# Designing a minibinder against a Brevibacterium McjB domain protein

The target was the microcin J25-processing protein McjB C-terminal domain-containing protein from Brevibacterium.

Target sequence: MVVPRPSFNGGIIRRVRTLVTIGSAKLLATRRPATIEKILRRVAVRCRPATAESSLSLRRDVEALSVTCAGEGCLPRSIAICLLSAQAGLRWPTWKTGVTLEPFRAHAWVECGDKPIGEPKDFRAGDYLVTIEIGAGRDW

Starting binder sequence: SPFMEHPSPKEKEVFETLLKRYDDAEEGSDEKKQAEKDMKDAYAYFGGGGPPSPEEIAEMFREAVAQ

In silico complex, binder last:
């Protein structure tokens, strides 16, 4: 089921920053998973855990400004949420990638307190073999 | 340079599972087509370049598993 894209409700500075960050996330998403992991761990090490509310708000912003991230672009979407969270106050939702094997499908998402953020109601993280998991590097 | 250096045990499990389905599937069957698609999608997900044939992907997975 395709959910309609949200409206972007920020001012021009936030819009430009969000668009630039989405572009950076899309570029990073073209790299190998190990490279993505190295870069994101470097950012996450400086961050404390994000809240579910702030992470969902950032997800909505990303979906509002990118058709790819509103649809099938889960990898750049999840990366953009994390990078925006770090920029906004050194906060980090747990970034995860996982695969299913029959059929092969890959997914990337973020969690706060072991709860997936903004995924469909029928999403079950337990169906995935988690291949990468990056939590915040600082507790407080 | 190799497709993937030093895959984790979980990554090896992925490659082994996909290889087995490809190798076991009857040539020309819908199962073979799905197995080929799954290998192609996994190859791309793990950063593989170019459009290799299913046989080339299978060899790359065998080499990765053997590491």
């Amino acid at each position: 089921m395709v959910v309609p894209r949200p409206s972007f409700n920020g001012g021009i500075i936030r819009r430009v920053r969000t668009l630039v960050t989405i572009g950076s996330a899309k570029l990073l998403a073209t790299r190998r998973p190990a490279t993505i992991e190295k870069i994101l761990r470097r950012v996450a090490v400086r961050c404390r855990p994000a809240t579910a509310e702030s992470s969902l708000s950032l997800r909505r912003d990303v979906e509002a400004l990118s058709v790819t991230c509103a649809g099938e672009g889960c990898l750049p979407r999840s990366i953009a949420i994390c990078l925006l969270s770090a920029q906004a106050g050194l906060r980090w939702p747990t970034w995860k990638t996982g695969v299913t094997l029959e059929p092969f499908r890959a997914h990337a998402w973020v969690e706060c307190g072991d709860k997936p953020i903004g995924e469909p109601k029928d999403f079950r993280a337990g169906d995935y073999l988690v291949t990468i998991e990056i939590g915040a590097g600082r507790d407080w | 340079s190799p497709f993937m250096e030093h895959p984790s045990p979980k990554e090896k499990e992925v490659f082994e599972t996909l290889l087995k389905r490809y190798d076991d599937a009857e040539e020309g069957s819908d199962e073979k087509k799905q197995a080929e698609k799954d290998m192609k999608d996994a190859y791309a997900y793990f950063g593989g370049g170019g459009p290799p044939s299913p046989e080339e992907i299978a060899e790359m997975f065998r080499e990765a598993v053997a590491q």

Every structure and every change in binding described here was predicted by computation, and none was measured.

## 1. Arg21Gln

Our model estimated that Arg21Gln, in the binder's first helix, greatly diminished binding. Arginine had hydrogen-bonded to the backbone of target Leu101 and rested against target Glu102. The shorter glutamine bonded to Glu102 instead, while binder Leu18 gained contact with Leu101. Arginine's reach, and its positive charge beside a glutamate, probably both mattered. The starting design remained the parent, the best design so far and the basis for the next swap.

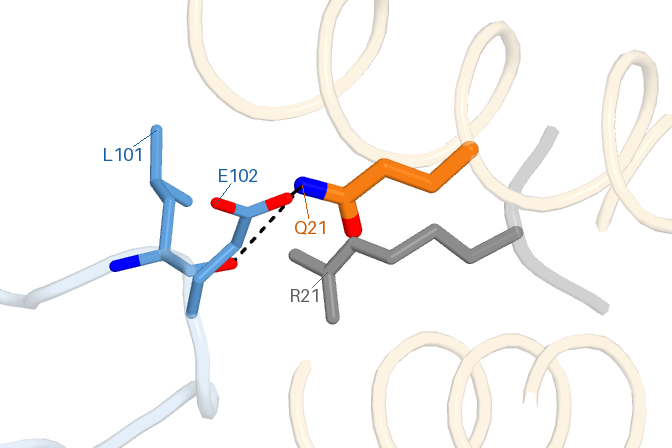
Arg21Gln beside target Leu101 and Glu102, with the old side chain in gray, the new one in orange and target residues in blue. The close-ups each come from a single predicted structure, whose polar contacts are dashed; a bond that most other predictions lack is treated as absent in the text.

## 2. Phe46Asp

The swap modeled here was Phe46Asp, in the second helix, and it appeared to impair binding severely. Phenylalanine had only grazed target Arg32, yet the variant could not be placed reliably on the target. So light a contact hardly explained the loss, although replacing an aromatic ring with a charge may have disturbed the binder's own packing. The parent was kept.

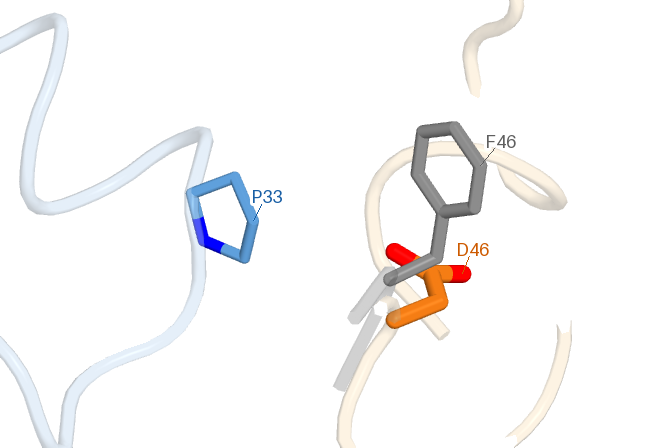
Phe46Asp with target Pro33.

## 3. Phe3Trp

Phe3Trp, in the binder's N-terminal loop, was expected to lower affinity sharply. This phenylalanine also had only marginal contact with target Arg32, and with tryptophan the binding arrangement became uncertain. The larger ring may not have fitted, but there was no dependable structure to confirm this. The swap was dropped.

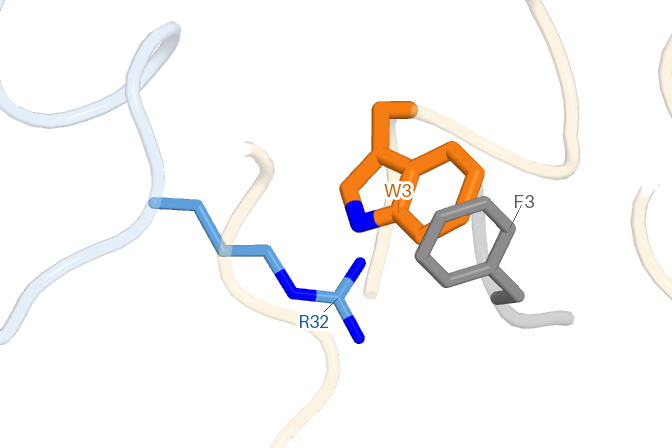
Phe3Trp laid onto the parent's pose, with target Arg32.

## 4. Gly49Lys

Predicted binding under Gly49Lys was improved. Glycine, in the loop after the second helix, had made no consistent contact with the target, and lysine brought a positive charge near target Arg32. Like charges usually repel, so the contacts did not explain the gain. This variant became the parent.

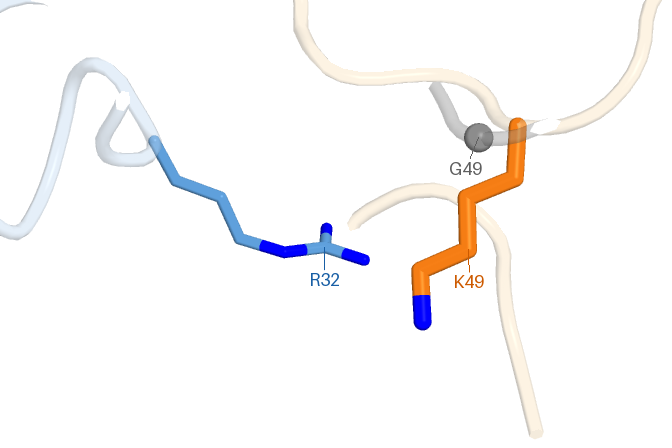
Gly49Lys with target Arg32.

## 5. Pro2Lys and Tyr45Trp

Following Pro2Lys and Tyr45Trp, the modeled complex showed greatly improved binding. In the N-terminal loop, Lys2 brushed target Arg32, where proline had made no regular contact. In the second helix, Tyr45 had lain against target Val99, Phe104 and Ala106. Tryptophan gave up Val99, kept the others and reached target Thr97 and His107. Binder Phe46 also met target Phe104, and binder Lys49 was no longer close to Arg32.

The broader indole ring plausibly covered the target's strands better, but this variant alone could not divide the credit. Both swaps entered the parent.

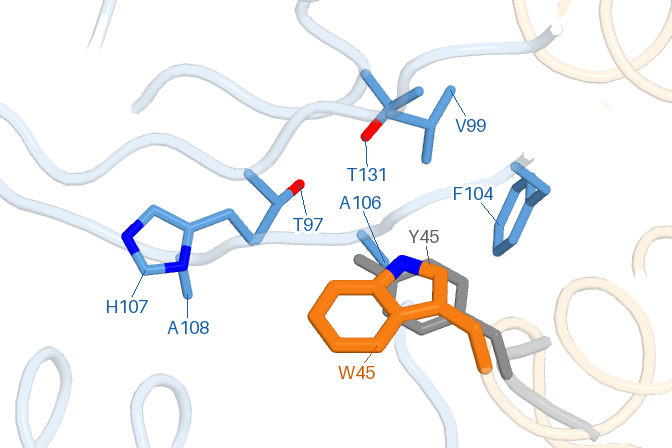
Tyr45Trp among target residues including Thr97, Val99, Phe104, Ala106 and His107.

## 6. Ala42Tyr

Our model estimated that Ala42Tyr, in the second helix, strongly diminished binding. Alanine had sat against target Phe104. Tyrosine reached target Val99 as well, but the binder shifted: its Lys10 lost a hydrogen bond to the backbone of target Val130, and its Val14 moved from target Leu101 to Val99. The site seemed to have room only for a small side chain, and the parent kept alanine.

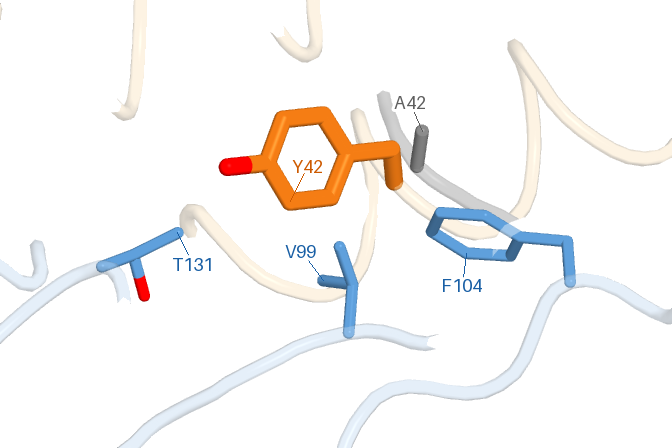
Ala42Tyr with target Val99, Phe104 and Thr131.

## 7. Trp45Met

Modeled next was Trp45Met, which appeared to impair binding heavily. Methionine still touched target Thr97, Ala106 and His107, but not Phe104. Elsewhere, binder Arg21 lost its packing against target Glu102, as did binder Asp38 against target Pro103. A slim, flexible chain apparently could not replace a broad, rigid ring, so Trp45 stayed.

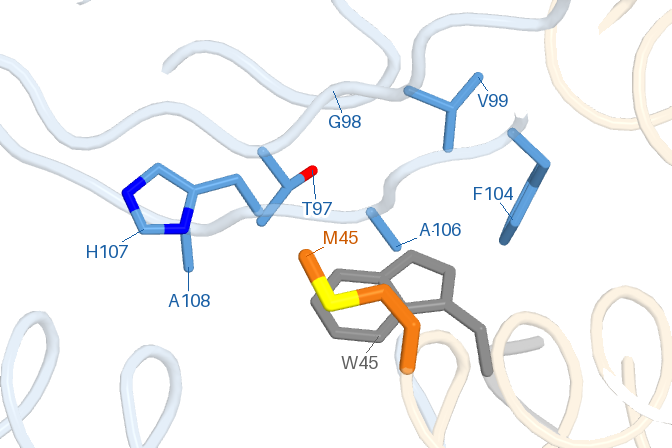
Trp45Met among target residues including Thr97, Phe104, Ala106 and His107.

## 8. Lys10Ala

Lys10Ala, in the binder's first helix, was expected to leave affinity roughly intact. Alanine kept the contact with target Leu129 but lost lysine's hydrogen bond to the backbone of target Val130. That bond seemed to contribute little, perhaps because water could satisfy the same groups. With no clear gain, the parent was unchanged.

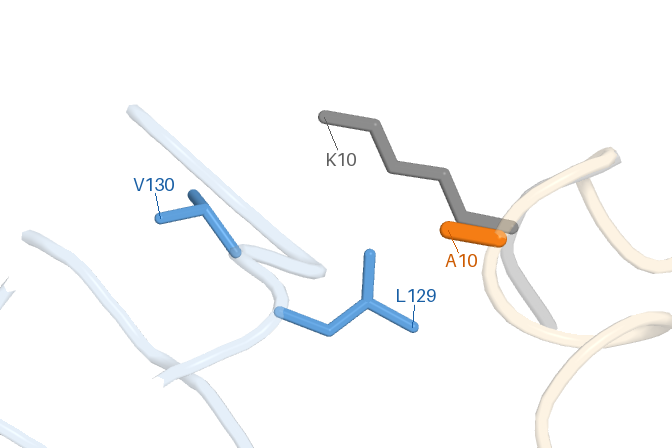
Lys10Ala with target Leu129 and Val130.

## 9. Gly47Leu

Computed binding under Gly47Leu was badly impaired. This loop glycine had only skimmed target Arg32 and Pro33, whereas leucine pressed against Arg32. The backbone of binder Phe3 lost its hydrogen bond to that arginine, binder Trp45 left target His107, and binder Phe46 left target Phe104. Glycine's small size or backbone freedom may have let those contacts form, and it was retained.

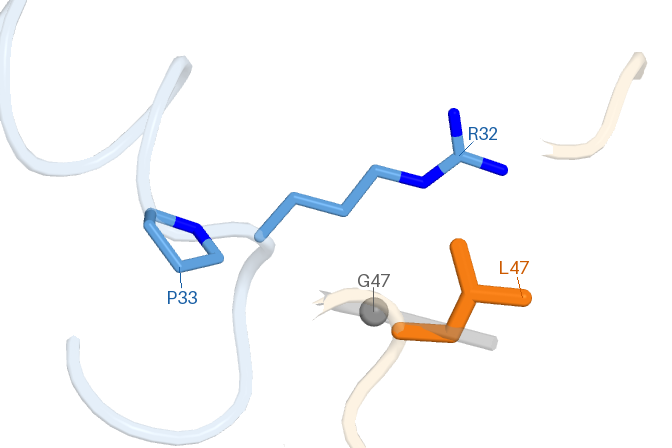
Gly47Leu with target Arg32 and Pro33.

## 10. Asp38Asn

Following Asp38Asn, the complex showed essentially unchanged binding in the prediction. From the second helix, both side chains lay against target Pro103 and Phe104 and hydrogen-bonded to the Phe104 backbone. Shape and hydrogen bonding therefore seemed more important here than negative charge. The parent kept aspartate.

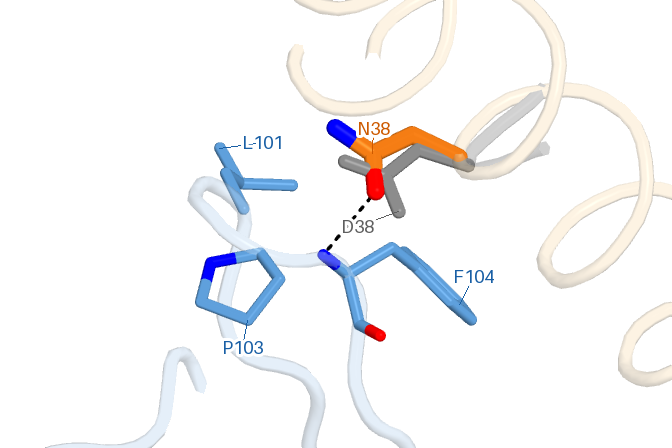
Asp38Asn with target Leu101, Pro103 and Phe104.

## 11. Ser1Gln and Trp45Tyr

Our model estimated that Ser1Gln together with Trp45Tyr greatly diminished binding. Neither residue at the binder's N-terminus engaged the target consistently. Tyr45 returned to target Val99 and gave up Thr97 and His107, while binder Phe46 lost target Phe104. The swaps were not separated, but the result with Trp45Met made the removal of tryptophan the likelier cause. Neither was carried forward.

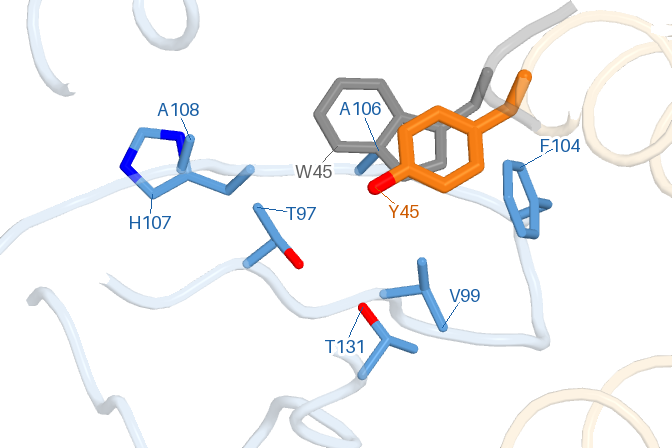
Trp45Tyr among target residues including Thr97, Val99, Phe104, Ala106 and His107.

## 12. Pro9Glu

The modeled swap was Pro9Glu, and it appeared to leave binding about the same. Neither proline nor glutamate at this position in the first helix held a contact with the target, which probably explained why such different side chains were tolerated. The parent stood.

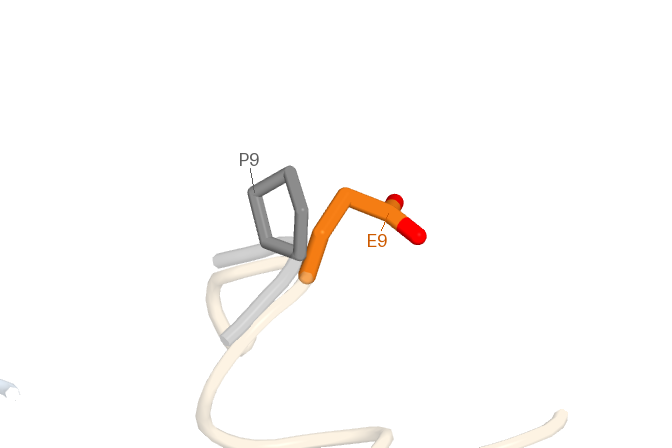
Pro9Glu, with no target residue near enough to be drawn.

## 13. Phe3Gly and Lys49Arg

Phe3Gly and Lys49Arg, both in binder loops, were together expected to lower affinity. The backbone hydrogen bond from Phe3 to target Arg32 faded to a glancing contact, possibly because glycine loosened the loop. Lys49 had lightly touched target Thr30, while arginine found no regular partner. Either swap could have been responsible, and both were dropped.

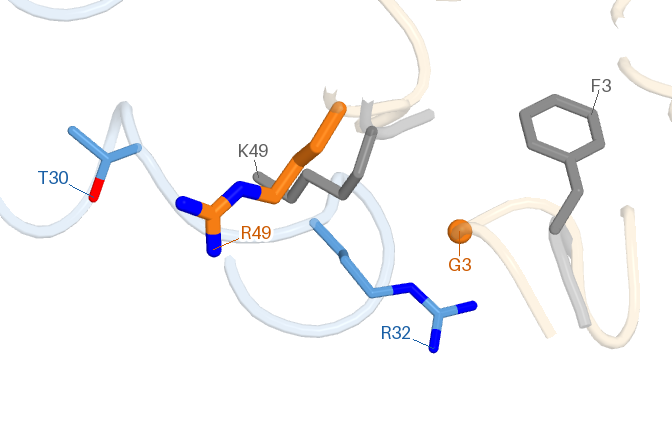
Phe3Gly and Lys49Arg with target Thr30 and Arg32.

## 14. Leu18Tyr and Lys49Arg

Predicted binding under Leu18Tyr and Lys49Arg was impaired. Leu18, in the first helix, had rested on target Phe104. Tyrosine kept that contact, reached target Leu101 and hydrogen-bonded to the backbones of target Thr100 and Leu101. Binder Phe46, however, moved from Phe104 to target Thr131, and binder Arg49 grazed target Arg32 instead of Thr30.

Because this variant and the previous one shared Lys49Arg, arginine may have contributed to both losses, and tyrosine could not be judged alone. The parent was kept.

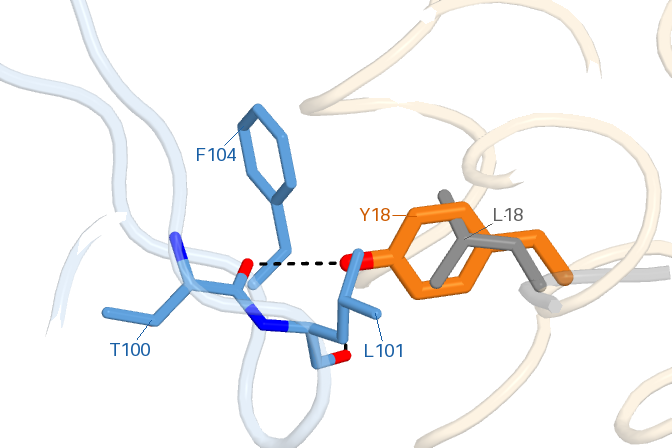
Leu18Tyr with target Thr100, Leu101 and Phe104.

## 15. Lys10Met

Following Lys10Met, the modeled complex showed little change in binding. Methionine lost the bond to the backbone of target Val130, stayed against target Leu129 and added target Thr131. As with alanine, the hydrogen bond seemed dispensable so long as contact with Leu129 remained. Lysine stayed in the parent.

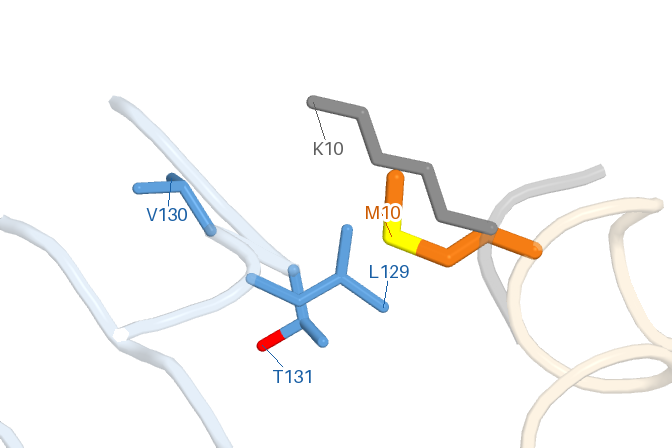
Lys10Met with target Leu129, Val130 and Thr131.

## 16. Val14Tyr

Our model estimated that Val14Tyr, in the first helix, sharply diminished binding. Valine had leaned on target Leu101. Tyrosine spread across target Val99, Thr100, Leu101, Phe104 and Leu129, and hydrogen-bonded to the Thr100 backbone. Meanwhile, binder Phe3, Lys10 and Arg21 lost their hydrogen bonds to target Arg32, Val130 and Leu101, respectively. The bulky ring probably won its contacts at the expense of the wider fit, and valine was retained.

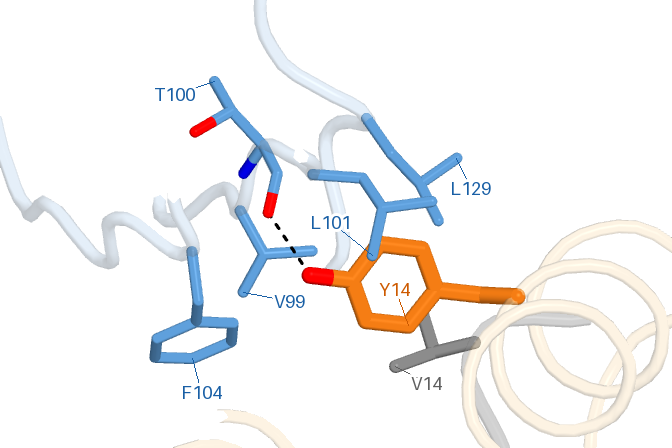
Val14Tyr with target Val99, Thr100, Leu101, Phe104 and Leu129.

## 17. Glu13Ile

Glu13Ile, in the binder's first helix, was expected to raise affinity. Glutamate had just reached target Leu129, and isoleucine made a similarly faint contact with target Leu101. These contacts explained little, although a nonpolar side chain may have suited the nearby leucines better than a charge. The swap was kept.

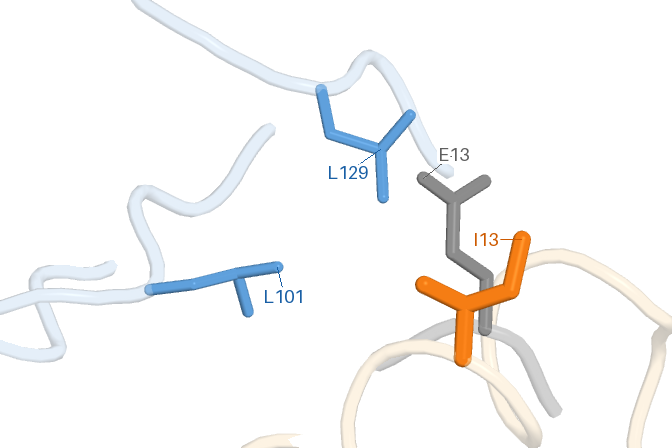
Glu13Ile with target Leu101 and Leu129.

## The best design and what the predictions favored

Variant 17 was the best design overall. It carried Pro2Lys, Glu13Ile, Tyr45Trp and Gly49Lys, and was predicted to bind far better than the starting design, with a confidently modeled interface.

Final binder sequence: SKFMEHPSPKEKIVFETLLKRYDDAEEGSDEKKQAEKDMKDAYAWFGGKGPPSPEEIAEMFREAVAQ

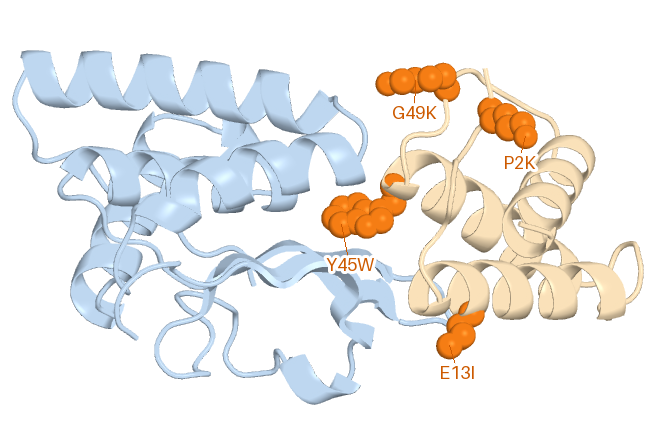
The final complex, with the target in pale blue, the binder in pale orange and the side chains that differ from the start as orange spheres.

The predictions favored a binder whose helices fitted closely around the target loop from Leu101 to Phe104. On the binder's first helix, Val14 and Thr17 met target Leu101, Leu18 met target Phe104, and the long, positive Arg21 bonded to the Leu101 backbone. On the second, Asp38, Asp41, Ala42, Trp45 and Phe46 gathered around Phe104. Position 38 accepted either aspartate or asparagine, while position 45 favored the broad ring of tryptophan, which also reached target Cys74, Thr97, Ala106 and His107.

At the edges, the predictions favored nonpolar isoleucine at binder position 13 and lysine at 49, which in the final model bonded to the backbone of target Thr30. The backbone of binder Lys2 bonded to target Arg32. Binder positions 9 and 10 tolerated the swaps tried, whereas Phe3 and Gly47 were best left alone.

The predictions argued against shortening and neutralizing binder Arg21, shrinking Trp45 or putting an acid in place of Phe46. They also favored keeping positions 14, 42 and 47 small, since bulkier side chains there made new contacts but displaced existing ones.